# Designing a minibinder for the active site of archemetzincin

The most distinctive residue of this site is a glutamate set among histidines, part of the zinc-binding motif that marks archemetzincin as a metalloprotease. Everything said here about structure or success comes from computation; nothing has been measured in a laboratory.

Target, bacterial archemetzincin: MTPRVVEIVPLNISDKDLMSAIAAEITRIFPFQCRVGATERLPAELLDEKRGQYHATRILEHLAASDRTSFRVLGVTTLDIFTPILRYVFGEAMLEGRAALVSTYRLSTAPSGDDSPSNRSVFVSRVLKECIHELSHTFGLTHCDDPACVMAASLDMTHIDAKSTQLCYYCRIMLKDELNKN

Starting binder, a 94-residue minibinder: MKSNNFGLYSNGGDIDYDVDEFLEEEFGDEEEIIELIEKALEVLEDGKNGEATKEEMEEIIEELEELMEETKNPLFKNVAEIIIFALKDVIKKR

The two are predicted to dock like this:
């Protein structure tokens, strides 16, 4: 029996420490092995040139259509993404599907480029929250009304910063139920 | 046989009210979906400006939820969820 593996696919991103942090957090929260795959570049034809952004749903379809053996695929990119009718998204996922996607583009603390430990820590925290959020959708979890739950929807950075990476009690029970059905 | 075997969930900000090209391209001949999305965005904008009542926003939420149950289009379901969340946020802040 092959263990269920979550694969992280870095897309146009070379931050190896970030990928390791994401893998560690996934392993801490979910009962799956997690590995970081080879870095890929998004096909240029997926770029919406008028917006200067990539269509998140098309990236998800690209990830899901691959010949990967992984149980789930989490794409992580530095490139800006959108889905209609949002001018941008932090991420998008297939509910009960194979693929989730996170963009770090809008999660940085500022264009200042300040790499201080506190700015880096905030950035990594935001990325971890969004990664757990989108991956949880692939297991069947929907948005939560508890604003501190990782599954709360986020319209902006204020919402993300108010959350933790933790599923609330209700969402933890839902996750257990969804995973036991499989 | 369905064209989509999954739902979509998005997490992000800023609603783009200039969506005519998107609606035509993605929903094509699904006039009911296009009309409801356009109506819902108008009510949402009016709600943000204090020009729509709580009752008007709640009515749109119900219409969106009803069509979500009837449609097989996962893109519509995702768009509807985004608008519903935004409407509820406006209502809560009142």
């Amino acid at each position: 029996m092959t263990p269920r593996v979550v694969e992280i696919v870095p897309l146009n991103i070379s931050d190896k420490d970030l990928m390791s942090a994401i893998a560690a957090e996934i392993t801490r929260i979910f009962p799956f092995q997690c590995r970081v795959g080879a870095t890929e570049r998004l096909p240029a034809e997926l770029l919406d040139e008028k917006r200067g952004q990539y269509h998140a749903t098309r990236i998800l379809e690209h990830l899901a259509a691959s010949d990967r053996t992984s149980f789930r695929v989490l794409g992580v990119t530095t490139l800006d993404i959108f889905t209609p009718i949002l001018r941008y998204v932090f991420g998008e996922a297939m509910l009960e599907g194979r693929a989730a996607l996170v963009s770090t583009y809008r999660l940085s603390t500022a264009p200042s480029g300040d790499d201080s430990p506190s700015n880096r820590s905030v950035f990594v925290s935001r990325v971890l929250k969004e990664c757990i959020h989108e991956l949880s959708h692939t297991f069947g979890l929907t948005h939560c009304d508890d604003p501190a739950c990782v599954m709360a929807a986020s319209l902006d950075m204020t919402h993300i910063d108010a959350k933790s990476t933790q599923l609330c009690y209700y969402c933890r029970i839902m996750l257990k139920d969804e995973l036991n059905k499989n | 046989m369905k064209s989509n075997n999954f739902g979509l969930y998005s997490n992000g900000g800023d609603i783009d009210y200039d969506v005519d090209e998107f609606l035509e391209e993605e929903f094509g001949d699904e006039e009911e979906i296009i009309e409801l999305i356009e109506k819902a965005l108008e009510v949402l904008e009016d709600g943000k400006n204090g020009e729509a009542t709580k009752e008007e926003m709640e009515e749109i939420i119900e219409e969106l939820e009803e069509l979500m149950e009837e449609t097989k289009n996962p893109l519509f379901k995702n768009v509807a969820e985004i608008i519903i969340f935004a409407l509820k946020d406006v209502i809560k802040k009142r």

That glutamate is the target's Glu134, with His133, His137 and His143 close by. Alongside runs an edge strand, from Thr83 to Met94, ending in the greasy Met94 and Leu95. Near its other end lie Pro84, Ile85 and two positive charges, Arg51 and Arg87.

The starting binder lays its first strand, residues 8 to 13, along that edge, pairing backbone to backbone. The loop after it meets the arginines, and helix 4 covers Ile85, Leu86, Ala153 and Leu155. Each round below tests one or more replacements against the baseline, the best design so far.

## Round 1: glutamate in place of Asp14, proline in place of Phe22

Both replacements sit in the binder's loop after the first strand. Together they are predicted to be harmless, and the baseline stays. Asp14 pairs through its backbone with the target's Arg87; Glu14 keeps that and adds a salt bridge. Pro22 still touches Pro84 but loses Phe22's contact with Ile85. The retained negative charge may offset the smaller greasy surface.

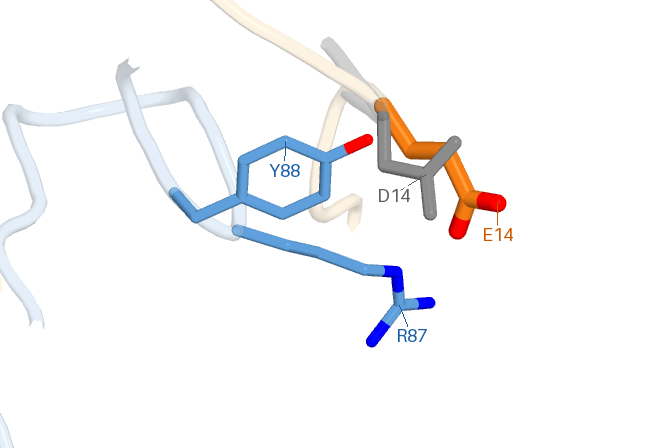
Close-up of glutamate (orange) in place of Asp14 (gray), with the target's Arg87 and Tyr88 in blue. Here and below, any dashes link polar atoms that lie close in one sampled model; a bond that most other predictions lack is treated as absent in the text.

## Round 2: tyrosine in place of Asn11, leucine in place of Phe22, leucine in place of Phe85, glutamate in place of Asp89

These replacements span strand, loop and helix 4. The set is predicted to bind worse, so the baseline stays. Asn11 pairs with the target's Phe90 and Gly91 and hydrogen-bonds to Glu130 and Ser154; Tyr11 loses all of this and rests on Leu86 and Leu155. Leu22 keeps Ile85 but not Pro84, Leu85 keeps Ala153 but not Leu155, and Glu89 reaches His159. The whole binder also shifts. The bulk of tyrosine in a polar spot is a plausible cause, though four changes came together.

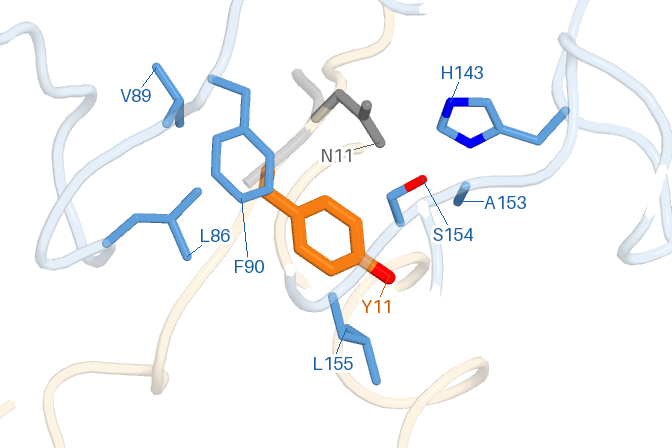
Close-up of tyrosine in place of Asn11, with the target's Leu86, Val89, Phe90, His143, Ala153, Ser154 and Leu155.

## Round 3: serine in place of Leu8, glutamine in place of Asp14, threonine in place of Asp16, methionine in place of Ile82

The first sits in the strand, the next two in the loop, the last on helix 4. This combination is predicted to be harmful and is not kept. Ser8 trades packing on the target's Thr57 for a hydrogen bond to Glu92, while Ser10 loses its own bond there. Gln14 keeps only the backbone pairing with Arg87. Thr16 loses Asp16's salt bridge to Arg51 and its pairing with Ile85, and Met82 makes only slight contacts. Removing two negative charges beside two arginines probably contributes.

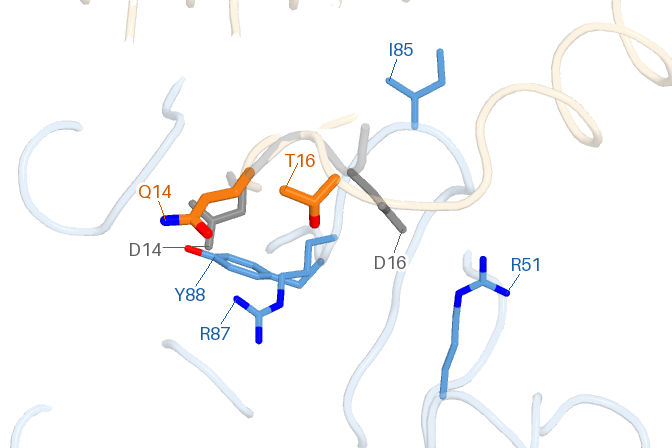
Close-up of glutamine in place of Asp14 and threonine in place of Asp16, with the target's Arg51, Ile85, Arg87 and Tyr88.

## Round 4: serine in place of Gly13, valine in place of Ile15

Gly13 ends the strand and Ile15 follows in the loop. The pair is predicted to bind worse, leaving the baseline unchanged. Ser13 keeps the backbone pairing with the target's Tyr88 and even adds hydrogen bonds to Tyr88 and to the backbone of Leu155. Val15 still packs on Ile85, but the backbone bond from this position to Arg87 is gone. The contacts alone don't settle why the result falls; valine's smaller greasy surface may play a part.

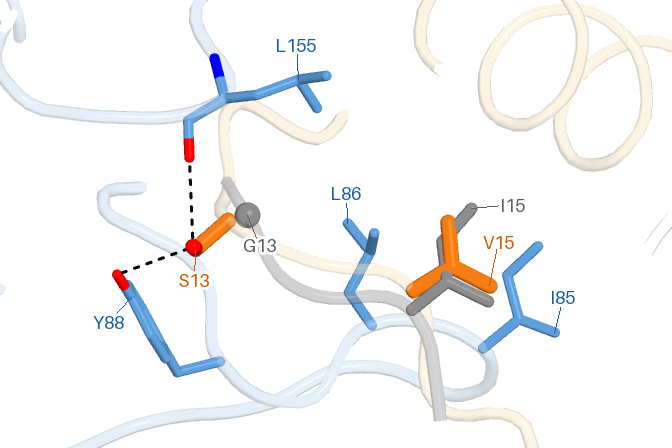
Close-up of serine in place of Gly13 and valine in place of Ile15, with the target's Ile85, Leu86, Tyr88 and Leu155.

## Round 5: leucine in place of Phe85

This single replacement is on helix 4. It is predicted to be harmless, and the baseline is retained. Phe85 packs on the target's Ala153 and Leu155; Leu85 gives up both and only grazes His143. Losing the aromatic ring costs little here, which suggests that this contact is not critical in the starting design.

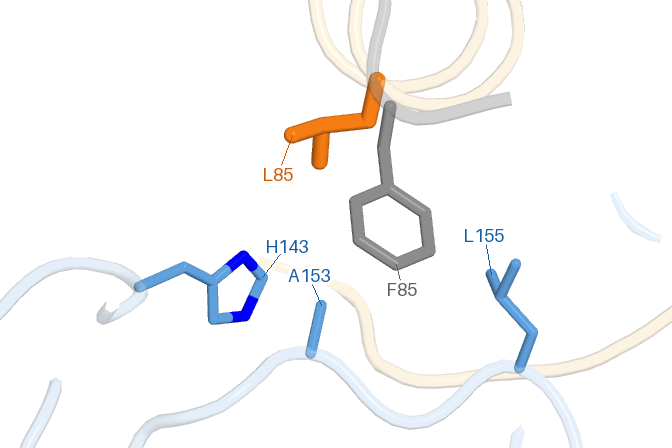
Close-up of leucine in place of Phe85, with the target's His143, Ala153 and Leu155.

## Round 6: histidine in place of Phe6

Residue 6 lies in the loop just before the strand. The replacement is predicted to make no real difference, and the baseline stands. Phe6 packs on the target's Met94, whereas His6 makes only light contact with Leu95 and Glu96. The contacts look poorer, yet the prediction barely registers it.

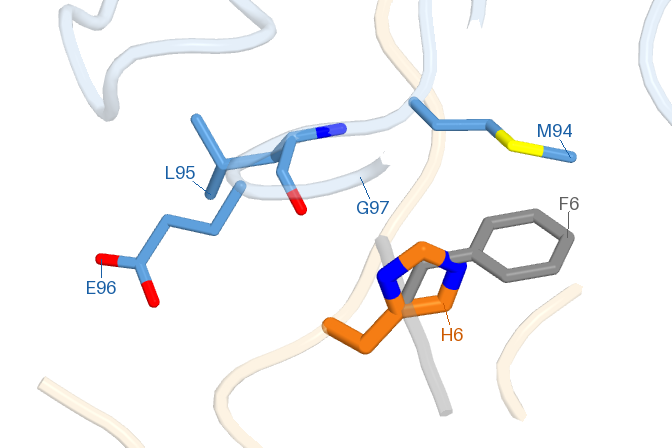
Close-up of histidine in place of Phe6, with the target's Met94, Leu95, Glu96 and Gly97.

## Round 7: tyrosine in place of Phe6, tyrosine in place of Val79

One replacement is in the loop before the strand, the other on helix 4. The pair is predicted to bind better and becomes the new baseline. Tyr6 keeps the target's Met94 and extends to Glu96 and Gly97. Tyr79 keeps Val79's contact with Ile85 and adds Pro84. Larger aromatic side chains plausibly cover more of both greasy patches, but the two effects can't be separated.

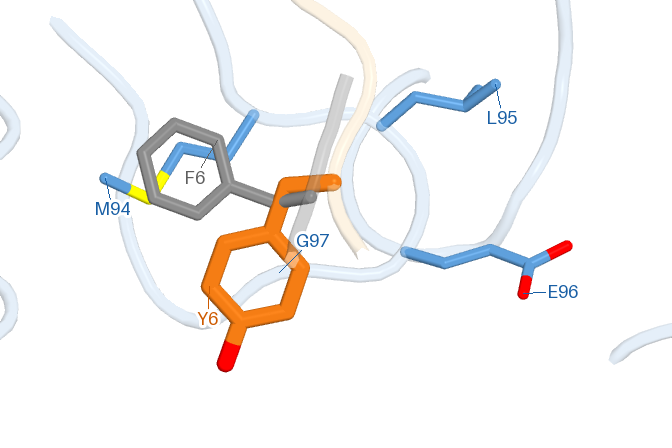
Close-up of tyrosine in place of Phe6, with the target's Met94, Leu95, Glu96 and Gly97.

## Round 8: methionine in place of Tyr9, valine in place of Ser10, valine in place of Gly12, glutamate in place of Tyr79

Three replacements fall in the strand and one on helix 4. The set is predicted to be severely harmful, and the baseline stays. Before, Tyr9 pairs with the target's Ala93 and packs on Leu95, His137, Thr142 and His143; Ser10 hydrogen-bonds to Glu92; Gly12 pairs with Ser154; and Tyr79 covers Pro84 and Ile85. Afterwards the model finds no placement it trusts, so there are no new contacts to interpret. A charged Glu79 facing a greasy patch is one likely problem among several.

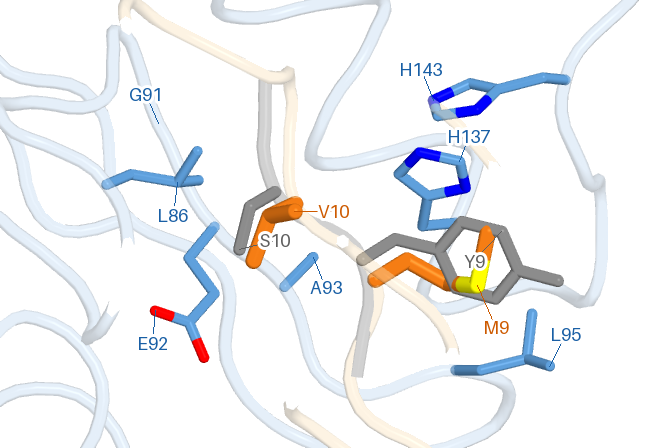
Close-up of methionine in place of Tyr9 and valine in place of Ser10, with the target's Leu86, Gly91, Glu92, Ala93, Leu95, His137 and His143.

## Round 9: proline in place of Gly12, asparagine in place of Asp14, tryptophan in place of Phe22, glutamate in place of Asp89

The changes run from the strand through the loop to helix 4. Together they are predicted to bind much worse and are dropped. Pro12 loses the backbone pairing with the target's Ser154 and packs on Leu155 instead. Asn14 keeps its contacts with Arg87 and Tyr88. Trp22 swaps Arg51 for His55 while holding Phe82 and Pro84, and Glu89 packs on Leu155. The binder shifts, and Tyr9 loses its pairing with Ala93. Proline fits poorly in a pairing strand, which may be the main trouble, though nothing here isolates it.

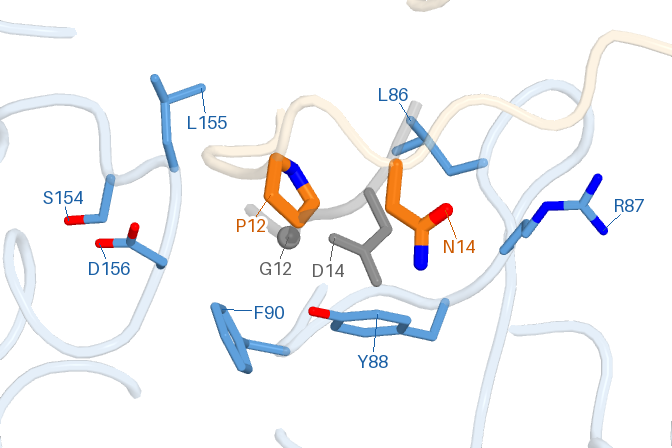
Close-up of asparagine in place of Asp14 and proline in place of Gly12, with the target's Leu86, Arg87, Tyr88, Phe90, Ser154, Leu155 and Asp156.

## Round 10: leucine in place of Asp14, proline in place of Asp16, lysine in place of Glu81

Two replacements are in the loop and one is on helix 4. The trio is predicted to be strongly harmful, and the baseline is unchanged. Asp14 pairs with the target's Arg87, Asp16 pairs with Ile85 and forms a salt bridge with Arg51, and Glu81 lies lightly against His143. With all three replaced, no reliable placement emerges. Stripping negative charge from a positively charged neighborhood is a likely factor.

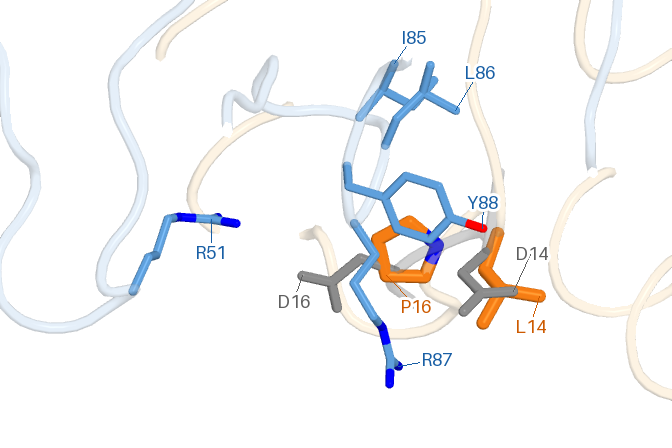
Close-up of leucine in place of Asp14 and proline in place of Asp16, with the target's Arg51, Ile85, Leu86, Arg87 and Tyr88.

## Round 11: tyrosine in place of Phe85

This replacement returns to helix 4. It is predicted to be harmless, with no gain, so Phe85 remains in the baseline. Tyr85 still packs on the target's Ala153 and Leu155 and adds a hydrogen bond to the backbone of Ala153, but it loses contact with His159. The gain and the loss may roughly cancel.

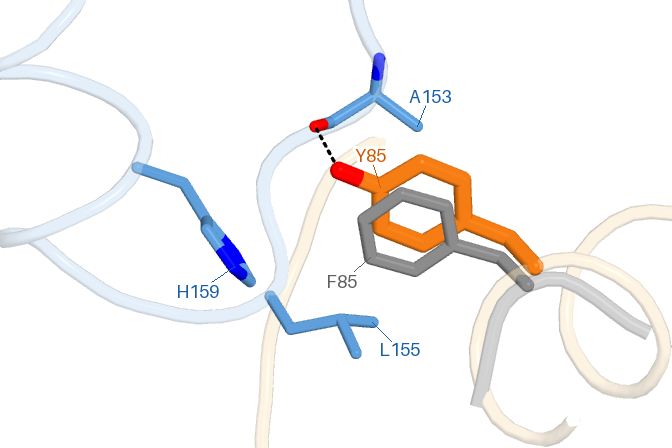
Close-up of tyrosine in place of Phe85, with the target's Ala153, Leu155 and His159.

## Round 12: aspartate in place of Asn11, glutamate in place of Asp14, asparagine in place of Asp16

One replacement is in the strand and two are in the loop. The trio is predicted to be helpful and becomes the new baseline. Asp11 keeps the backbone pairing with the target's Phe90 and Gly91 and hydrogen-bonds to His133 and His143, though it sits near the like-charged Glu134 and gives up Glu130 and Ser154. Glu14 keeps Asp14's contacts. Asn16 loses the salt bridge to Arg51 but gains a hydrogen bond to the backbone of Pro84. An acid among histidines is a reasonable explanation, but the credit is shared.

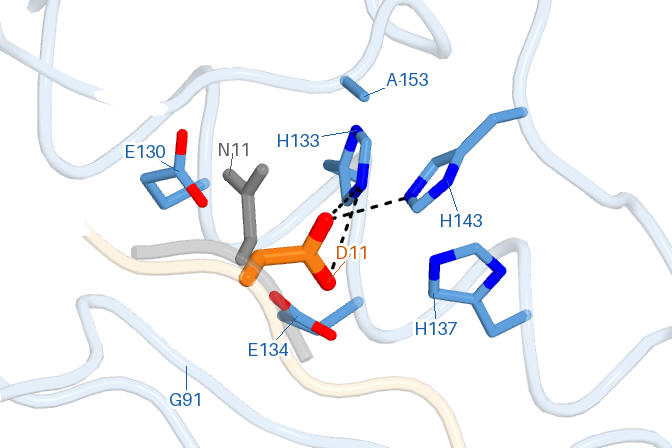
Close-up of aspartate in place of Asn11, with the target's Gly91, Glu130, His133, Glu134, His137, His143 and Ala153.

## Round 13: tryptophan in place of Phe22

This time the loop replacement stands alone. It is predicted to bind better, and Trp22 joins the baseline. Phe22 packs only on the target's Pro84 in this baseline; Trp22 covers Pro84 and Ile85. Nearby, Glu21 gains a salt bridge with Arg51, while Val19 loses Ile85. The larger aromatic surface probably suits this greasy corner.

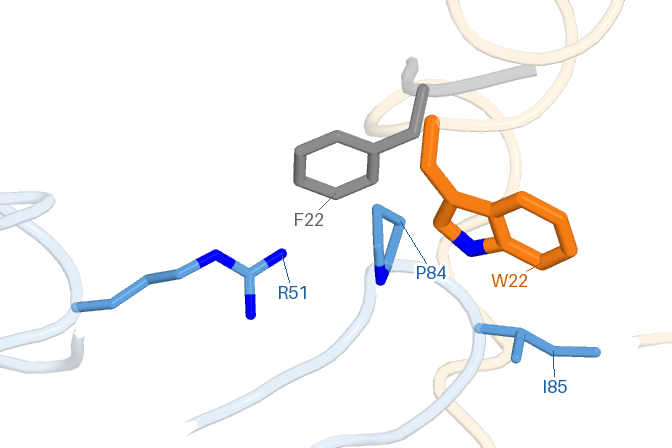
Close-up of tryptophan in place of Phe22, with the target's Arg51, Pro84 and Ile85.

## Round 14: phenylalanine in place of Tyr6, glutamine in place of Leu8, threonine in place of Ile15

These replacements sit before, within and after the strand. The set is predicted to bind far worse, and the baseline holds. Phe6 keeps the target's Met94 and adds Thr57 and Glu61. Gln8 hydrogen-bonds to Thr57 but loses Leu8's packing on Thr57 and Met94. Thr15 makes the same light contacts as Ile15. The binder shifts, Trp22 leaves Ile85, and the salt bridges from Asp18 to Arg87 and from Glu21 to Arg51 disappear. Polar Gln8 beside Met94 is a plausible weak point.

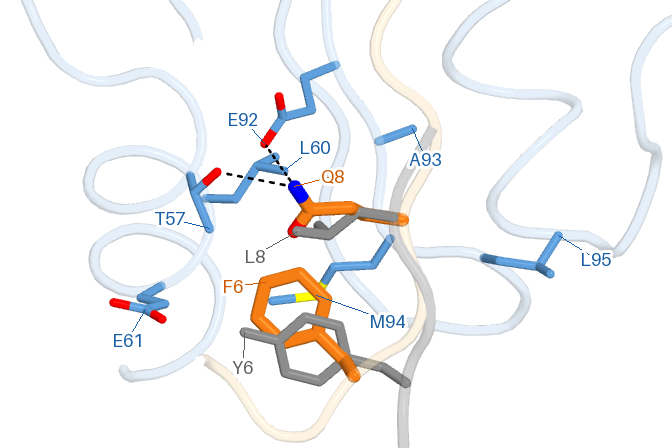
Close-up of phenylalanine in place of Tyr6 and glutamine in place of Leu8, with the target's Thr57, Leu60, Glu61, Glu92, Ala93, Met94 and Leu95.

## Round 15: methionine in place of Gly7, phenylalanine in place of Tyr9, isoleucine in place of Gly12, tryptophan in place of Phe85

The replacements cover the strand, its approach and helix 4. They are predicted to be severely harmful together and are not kept. Met7 loses the backbone pairing with the target's Leu95. Phe9 loses its pairing with Ala93 and only brushes His137 and His143. Ile12 actually pairs with Ser154 and packs on Leu155, while Trp85 keeps Ala153 and Leu155 but not His159. Added bulk along the strand may disturb its fit, though the culprit can't be singled out.

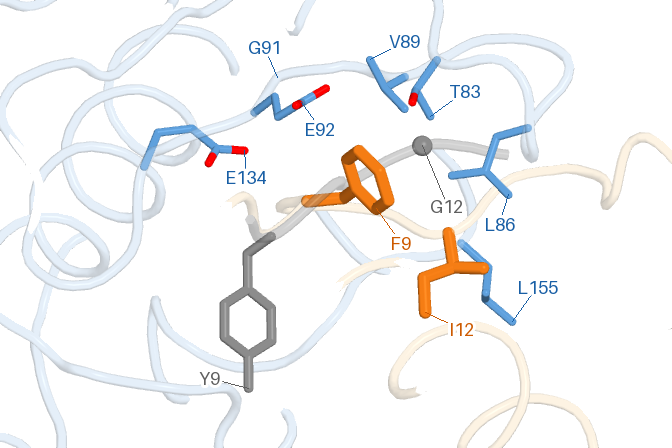
Close-up of phenylalanine in place of Tyr9 and isoleucine in place of Gly12, with the target's Thr83, Leu86, Val89, Gly91, Glu92, Glu134 and Leu155.

## Round 16: leucine in place of Met1, leucine in place of Gly7, threonine in place of Ser10, phenylalanine in place of Ile15

Three replacements lie in loops and one, at residue 10, in the strand. The set is predicted to be helpful and is carried forward. Leu1 only grazes the target's Arg58 and Glu61. Leu7 keeps the pairing with Leu95 and now packs on it. Thr10 keeps its hydrogen bond to Glu92 and adds Val89. Phe15 turns light contact into packing on Ile85 and Leu86. More greasy surface is the likely common thread, at the cost of the salt bridge between Glu21 and Arg51.

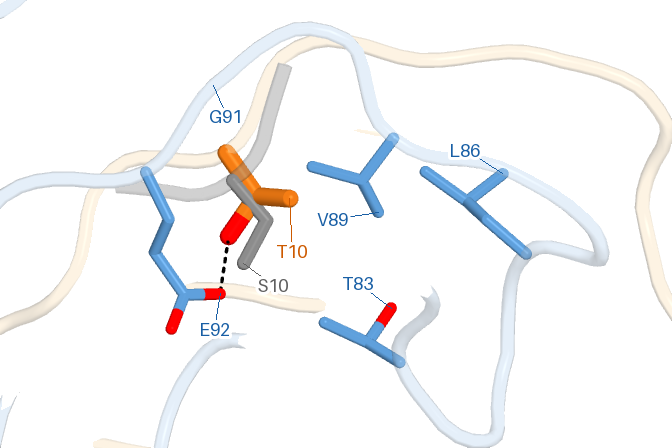
Close-up of threonine in place of Ser10, with the target's Thr83, Leu86, Val89, Gly91 and Glu92.

## The best design

The design from Round 16 is the overall best, predicted to bind far better than the starting one.

Final binder: LKSNNYLLYTDGGEFNYDVDEWLEEEFGDEEEIIELIEKALEVLEDGKNGEATKEEMEEIIEELEELMEETKNPLFKNYAEIIIFALKDVIKKR

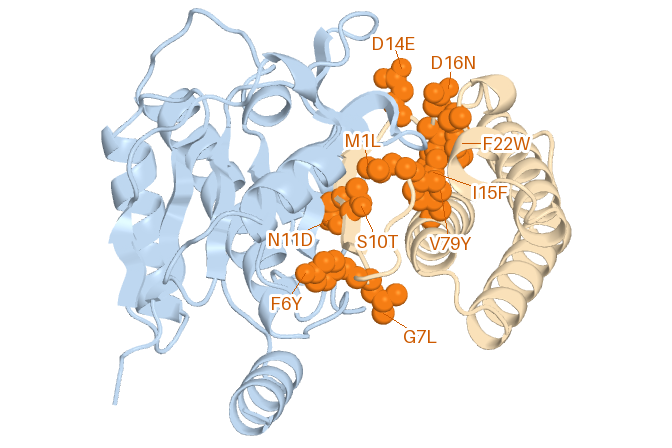
The whole final complex, with the target pale blue, the binder pale orange, and side chains that differ from the start shown as orange spheres.

## What this target wants from a binder

The predictions favor a strand that pairs cleanly with the target's edge, from Tyr88 to Leu95. Binder residues 12 and 13 are best left as glycine: every set that replaces either fares worse, though always alongside other changes. Leu8 and Tyr9 also look worth keeping, with the same caveat. Position 10 suits a small hydroxyl side chain facing Glu92.

At position 11, a compact acid near His133 and His143 is favored over bulky tyrosine, despite the nearby glutamates. At position 14, near Arg87, glutamate is the safest choice; uncharged substitutes appear only in losing sets. Position 16 accepts aspartate or asparagine, both of which keep the pairing with Ile85.

Around Pro84, Ile85 and Leu86, large greasy side chains are favored. Tryptophan at 22 has the clearest support, since it helps alone, although it also appears in one losing set. Phenylalanine at 15 and tyrosine at 79 rest on combined evidence. Tyrosine at 6 does too, and histidine was tolerated there earlier. Position 85 is forgiving: leucine and tyrosine each make little difference alone.

What to avoid, on these predictions, is proline or bulk at the strand's glycines, loss of negative charge beside the arginines, and polar or charged groups against the greasy patches.